# Reviewing a nanobody interface on a Ralstonia aspartic protease

Target, a Ralstonia aspartic protease or possibly one domain of it: MKITKITGKKSFLFAVATAGMLIAGYASAQQSVELTGKNLTANCVRFYVNGNQDVKPGDTRLLGTVKSKQTFMGSIFKSRTCGGAAIQNFWYTTNTAAKQTWNPPYAAKN

Starting nanobody: QVQLQESGGGLVQAGGSLRLSCATSTHSFSKYVFAWFRQAPGKEREFVAVLGSLGGRADYANSVKNRFTISRDNAKNTVYLQMNSLKPEDTAVYYCAAVRSYAISLESENYDNWGQGTQVTVSS

Structure prediction before any mutation:
Amino acid sequence: MKITKITGKKSFLFAVATAGMLIAGYASAQQSVELTGKNLTANCVRFYVNGNQDVKPGDTRLLGTVKSKQTFMGSIFKSRTCGGAAIQNFWYTTNTAAKQTWNPPYAAKN
Amino acid sequence: QVQLQESGGGLVQAGGSLRLSCATSTHSFSKYVFAWFRQAPGKEREFVAVLGSLGGRADYANSVKNRFTISRDNAKNTVYLQMNSLKPEDTAVYYCAAVRSYAISLESENYDNWGQGTQVTVSS
């Protein structure tokens, strides 16, 4: 039985009746992760994470706690204050790292 | 909370097409992420397609890419799944799901509003 060695690490897996549930749940569970937005562009950036969060050029902002395996949108604005229309949208999919930083992809690309 | 009602399922021959509809009852239709999931007999419910609330982003399961298209009609508060080049493997109950969110997810646990499902049967 593949469980005996694993039950020695019971903080990870459990008794026969519940072991299968814990293995399946553990393997498939989304995690809470901390997401930071870091705007290295010359433009104002809006991160659509836990509300609209505007980040000025050069600034970094803790966007908050979100779940892993979610895909969020951000927008780049021509102005330095996020006024007017967005000129580009971009996307980030959270992974399982407990802390992650999202850098807008505004570089040499159009 | 939003109520969801699927329609448009039925029996179709392989290679055929169907369009599923998901009618919604909400004032905030544009704030919702909508997804289609399906469940074949004896299988777990699986992701099919998702349409984000922002920027028009859509994602698809690999098994349906280039054959299925998710879309929305804001005037009718309705989400569609256009299914082309249908295969027997597409036979399942199709469910519309929704969540009020900025984020797209492929995980069924992220959706808190579900329709009753509509049967699609693809014969060879």
């Amino acid at each position: 039985m593949k469980i005996t060695k694993i039950t020695g690490k019971k903080s990870f897996l459990f008794a026969v009746a519940t072991a299968g549930m814990l293995i399946a749940g553990y393997a498939s569970a989304q995690q809470s992760v901390e997401l930071t937005g870091k705007n290295l562009t010359a433009n104002c950036v809006r991160f659509y994470v836990n509300g609209n969060q505007d980040v000025k050029p050069g600034d970094t902002r803790l966007l908050g706690t979100v779940k892993s395996k979610q895909t969020f949108m951000g927008s780049i604005f021509k102005s330095r204050t996020c006024g007017g229309a967005a000129i580009q949208n971009f996307w980030y999919t959270t992974n399982t790292a407990a802390k992650q930083t999202w850098n807008p992809p505004y570089a040499a690309k159009n | 909370q939003v109520q969801l009602q699927e329609s448009g399922g039925g029996l179709v021959q392989a290679g055929g097409s169907l369009r599923l509809s998901c009618a919604t009852s909400t004032h905030s239709f544009s704030k919702y992420v909508f997804a289609w999931f399906r469940q074949a007999p004896g299988k777990e419910r699986e992701f099919v397609a998702v349409l984000g609330s922002l920027g028009g982003r859509a994602d698809y399961a690999n098994s349906v890419k280039n054959r299925f298209t998710i879309s929305r009609d804001n005037a009718k508060n309705t989400v569609y799944l256009q299914m082309n080049s249908l295969k027997p493997e597409d036979t399942a109950v199709y469910y519309c799901a929704a969540v009020r969110s900025y984020a797209i997810s492929l995980e069924s646990e992220n959706y808190d509003n579900w329709g009753q499902g509509t049967q699609v049967t693809v014969s060879s």

The starting nanobody's CDR2 lay against target Y48, M73 and W91, while its CDR3 reached target Q30, Y48, G51 and the strand from Q70 to F72. Numbering is sequential along each chain, not by an antibody scheme. All structures and binding effects here were computed rather than measured, and may be mistaken. Each variant was compared with its parent, the best design up to that point.

## 1. A103->I

Carrying A103->I, the nanobody was predicted to bind far more weakly than the parent. This CDR3 alanine had rested against target Q70 and F72, and the variant could not be placed reliably. Branched isoleucine may have been too bulky to sit so close to the strand.

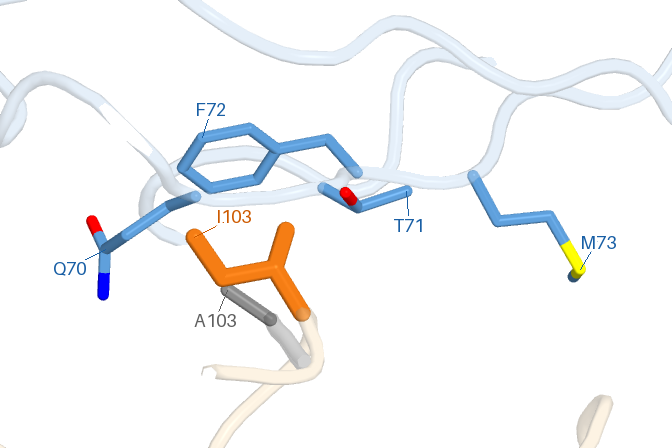
A103->I overlaid on the parent's pose near target Q70 to M73, with the old side chain gray, the new one orange and the target blue. These views use one predicted model apiece and draw its polar contacts as dashes; the text counts only contacts that most of the models share.

## 2. R57->F

With R57->F in CDR2, modelled association deteriorated sharply. Arginine had lain against target W91, and with phenylalanine no dependable binding arrangement emerged. Arginine can lay its flat, charged tip over a tryptophan ring, and a neutral aromatic apparently could not stand in for it.

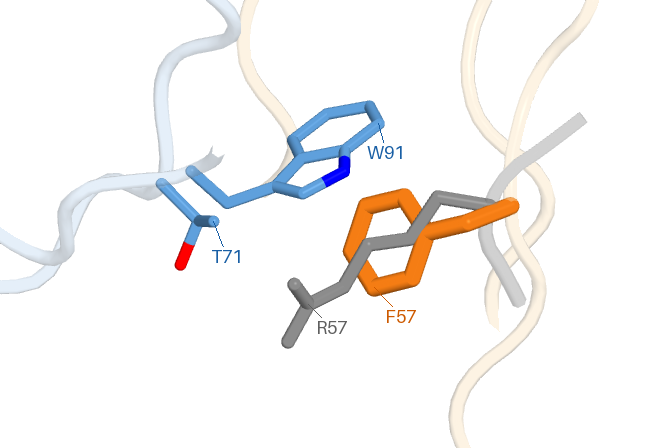
R57->F overlaid on the parent's pose, with target T71 and W91.

## 3. L54->I and S108->E

After L54->I and S108->E, the nanobody showed a gain in predicted affinity, and both changes were carried forward. In CDR2, isoleucine kept leucine's contacts with target Y48 and M73, a hydrophobic pair suited to either residue. Position 108 in CDR3 made no lasting contact before or after. The contacts did not explain the gain, and neither change could be credited alone.

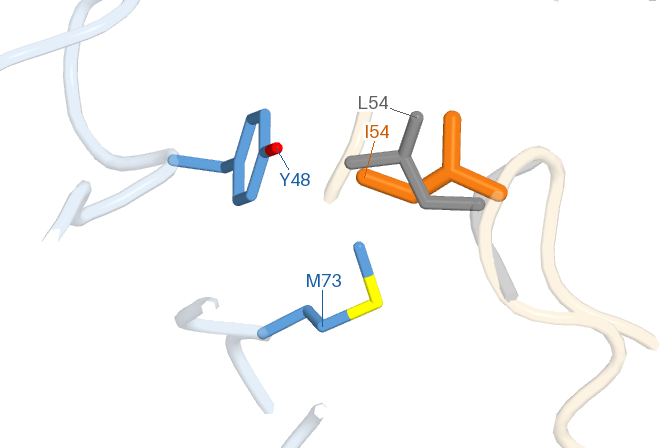
L54->I beside target Y48 and M73.

## 4. L106->S

For L106->S, the computed verdict was a gain, and the variant became the parent. Neither side chain at this CDR3 position held a steady contact with the target, but its neighbors gained hydrogen bonds: binder S105 to target Q30 and the K69 backbone, and binder E109 to the target A29 backbone. A small polar residue may have let the loop settle closer.

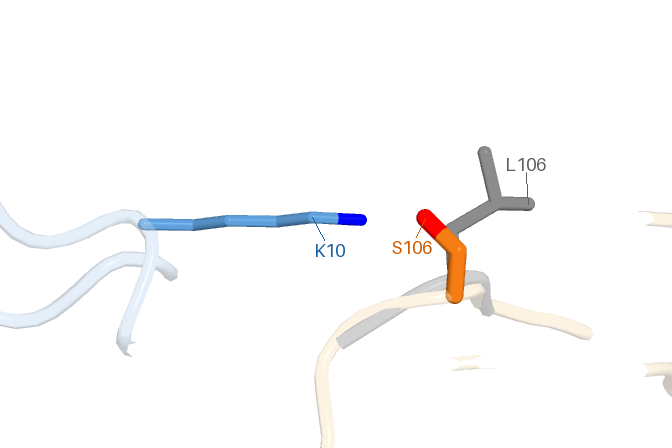
L106->S, shown with target K10.

## 5. R57->T

Carrying R57->T, the nanobody was expected to be a much weaker binder than the parent. Threonine replaced arginine's packing against target W91 with a hydrogen bond, while binder E107 and E109 lost their respective packing and backbone hydrogen bond with target A29. The new bond seemed a poor trade for arginine's broad contact, with effects reaching into CDR3.

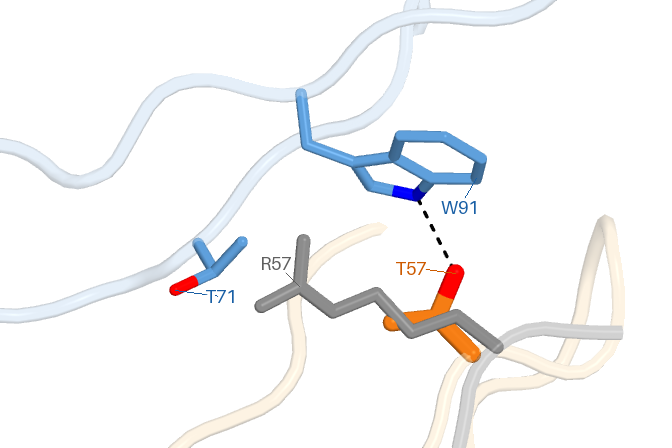
R57->T near target T71 and W91.

## 6. Y102->Q

With Y102->Q, predicted association improved, and the change was kept. Tyrosine in CDR3 had lain against target Y48 and G51 and hydrogen-bonded to N52. Glutamine preserved all of this and added hydrogen bonds to the backbone of target V49, N50 and G51. Its amide can both donate and accept, which probably suited this loop's exposed backbone.

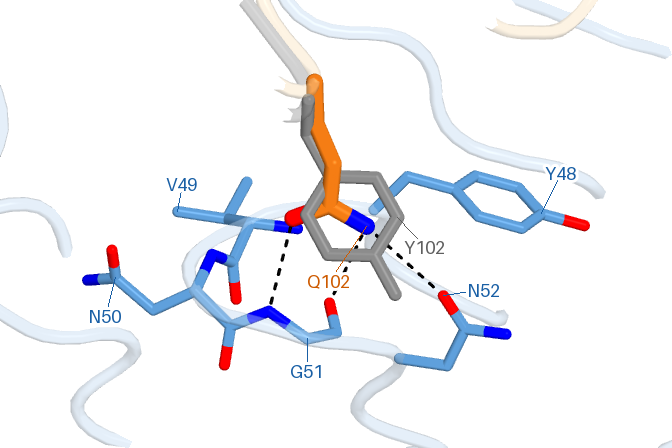
Y102->Q beside target Y48 through N52.

## 7. S101->I

After S101->I, computed affinity fell far below the parent's. This CDR3 serine had only grazed target Q70, yet the isoleucine variant had no trustworthy placement. So light a contact explained little, though a larger side chain may have crowded the interface or distorted the loop.

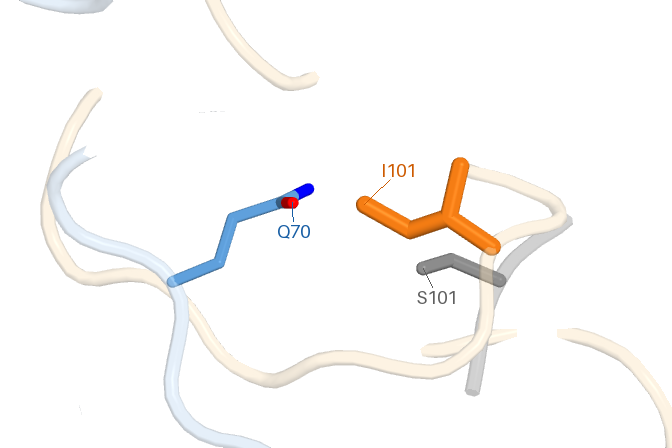
S101->I overlaid on the parent's pose near target Q70.

## 8. E108->D

The predicted verdict on E108->D was neutral, and the parent stayed. Glutamate had brushed target T7 and G8, whereas the shorter aspartate kept the charge but made no persistent contact. That peripheral touch appeared to contribute little.

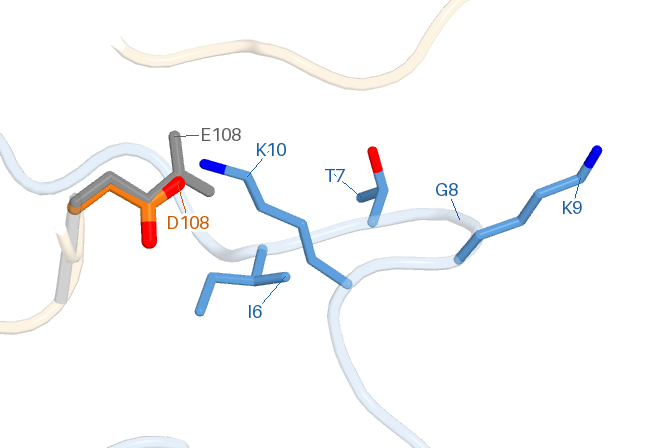
E108->D alongside target I6 through K10.

## 9. R57->S and N110->R

Carrying R57->S and N110->R, the nanobody was predicted to bind far more weakly, and its position on the target became uncertain. Binder R57 had covered target W91. In CDR3, N110 had nestled against target Q30, hydrogen-bonding to it through both backbone and side chain, and had also bonded to Q70. Serine's short reach or arginine's bulk could each have been responsible.

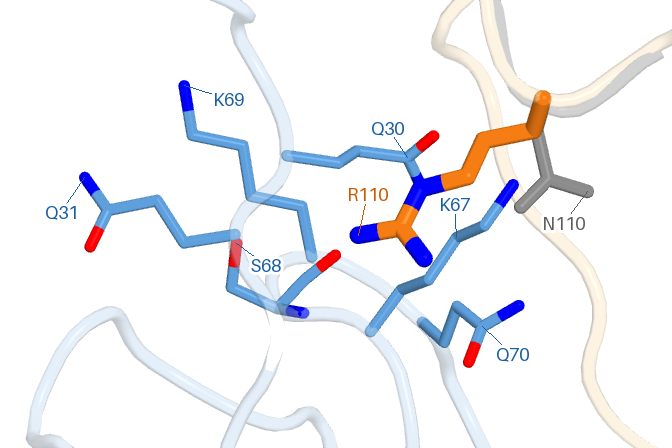
N110->R overlaid on the parent's pose, with target Q30, Q31 and K67 through Q70.

## 10. R57->L and E109->Y

With R57->L and E109->Y, modelled association worsened greatly, leaving no reliable complex. Besides the arginine on target W91, this variant gave up a CDR3 glutamate that had lain along target S28 to Q30, hydrogen-bonding to S28 and the backbone of A29 and Q30. Tyrosine was unlikely to reproduce that network, but the two effects could not be separated.

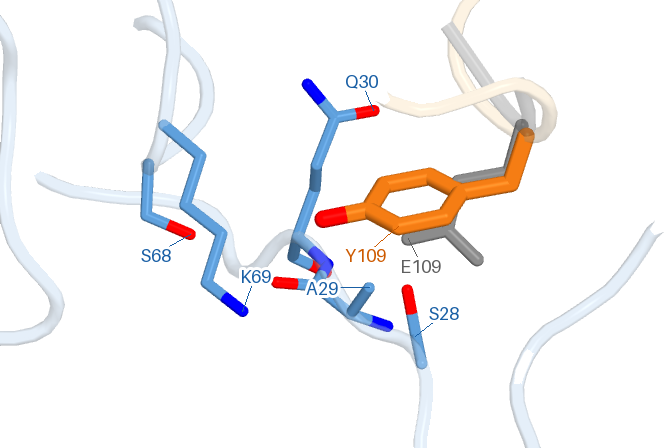
E109->Y overlaid on the parent's pose near target S28 to Q30, S68 and K69.

## 11. I54->S

After I54->S, the nanobody showed a loss in predicted affinity. Isoleucine had fitted against both target Y48 and M73, while serine only skimmed M73. The patch seemed to need the hydrophobic bulk that leucine and isoleucine had each supplied.

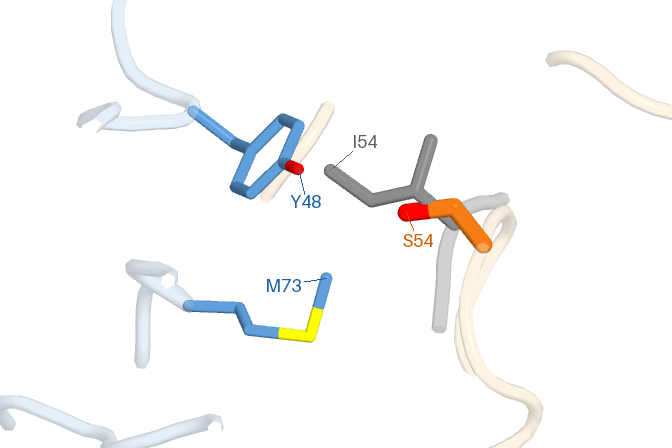
I54->S beside target Y48 and M73.

## 12. S101->K

For S101->K, the computed verdict was a large loss. Serine's faint contact with target Q70 gave way to a variant with no settled binding arrangement. Flexible, charged lysine had now fared as poorly as hydrophobic isoleucine, suggesting a limit on size here.

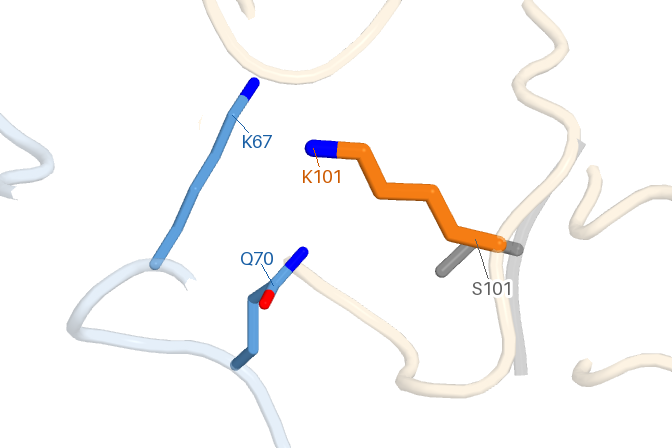
S101->K overlaid on the parent's pose near target K67 and Q70.

## 13. I104->A and E109->Y

Carrying I104->A and E109->Y, the nanobody was expected to be a far weaker binder, and it could not be positioned with confidence. In CDR3, I104 had leaned on target T71 and shared a backbone-to-backbone hydrogen bond with it. Alanine could in principle keep that bond but offered less packing surface. Since the glutamate bonded to target S28 to Q30 was also removed, the cost of alanine alone remained unknown.

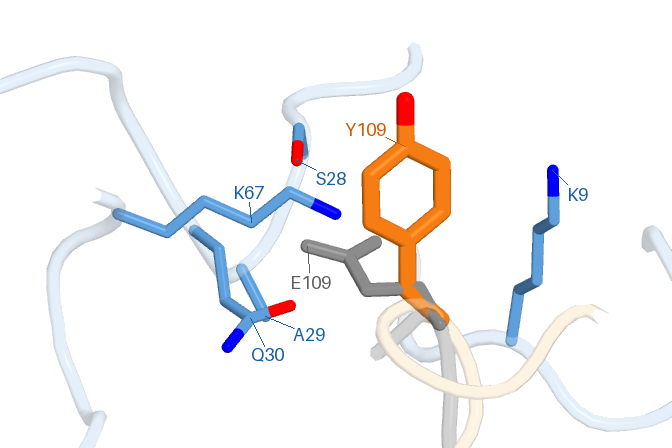
E109->Y overlaid on the parent's pose, with target K9, S28 to Q30 and K67.

## 14. S105->Y

With S105->Y, predicted association deteriorated severely. This CDR3 serine had sat against target Q70 and hydrogen-bonded to Q30 and the K69 backbone; the variant yielded no dependable complex. Tyrosine also has a hydroxyl, but its ring probably could not fit where serine bridged these two target segments.

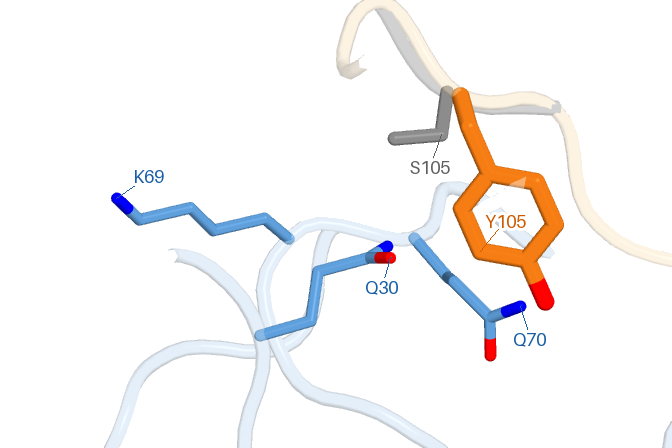
S105->Y overlaid on the parent's pose near target Q30, K69 and Q70.

## 15. S105->G

After S105->G, the nanobody lost computed affinity relative to the parent. Glycine lost serine's hydrogen bonds and kept only a glancing contact with target K69. Binder E107 also came away from K69, and binder E109 lost its packing with target S28 and its bond to the A29 backbone. Smallness alone seemed insufficient: serine's hydroxyl probably helped hold this stretch in place.

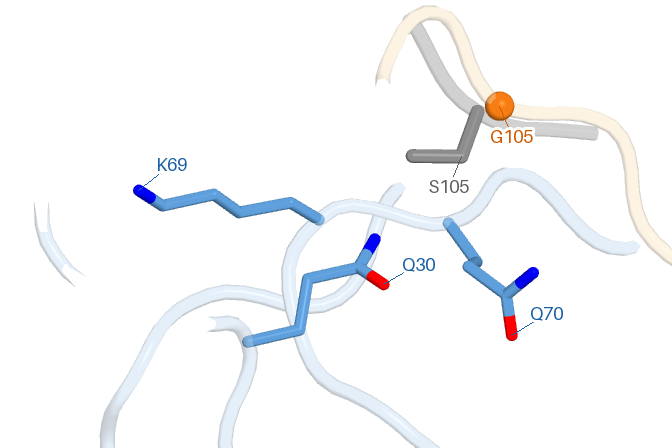
S105->G beside target Q30, K69 and Q70.

## 16. E109->N

The predicted verdict on E109->N was a large loss. Glutamate had made a set of hydrogen bonds along target S28 to Q30, and with asparagine the binding arrangement was unresolved. This single change suggested that polarity was not enough, and that glutamate's reach, charge or both mattered.

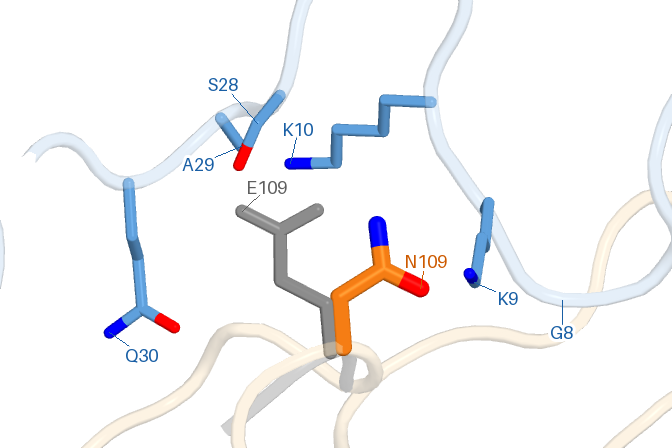
E109->N overlaid on the parent's pose near target G8 to K10 and S28 to Q30.

## What the predictions favor at this site

The best design was variant 6, carrying L54->I, Y102->Q, L106->S and S108->E. It was predicted to bind far better than the starting nanobody, with a confidently modelled interface.

Final nanobody: QVQLQESGGGLVQAGGSLRLSCATSTHSFSKYVFAWFRQAPGKEREFVAVLGSIGGRADYANSVKNRFTISRDNAKNTVYLQMNSLKPEDTAVYYCAAVRSQAISSEEENYDNWGQGTQVTVSS

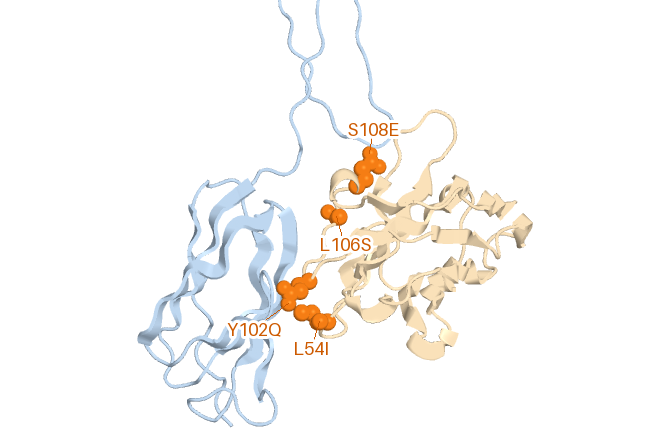
The final complex, with the target pale blue, the nanobody pale orange and the side chains that differ from the start as orange spheres.

In CDR2, the predictions favored a branched hydrophobic residue at binder position 54 against target Y48 and M73, and arginine at 57 against target W91. Every variant lacking that arginine did far worse, including both that changed nothing else.

In CDR3, they favored glutamine at 102 for the backbone of target V49 to G51, alanine at 103 against Q70 and F72, and serine at 105 bridging Q30 and K69. Glutamate at 109 suited the target's S28 to Q30 loop. Binder I104 on target T71, and N110 on Q30 and Q70, also carried the interface, although neither was changed alone. Away from direct contact, serine was preferred to leucine at 106, and 108 accepted either acidic residue.

The predictions argued against added bulk at binder positions 101, 103 and 105, against stripping 54 or 105 of their side-chain contacts, and against replacing R57 or E109.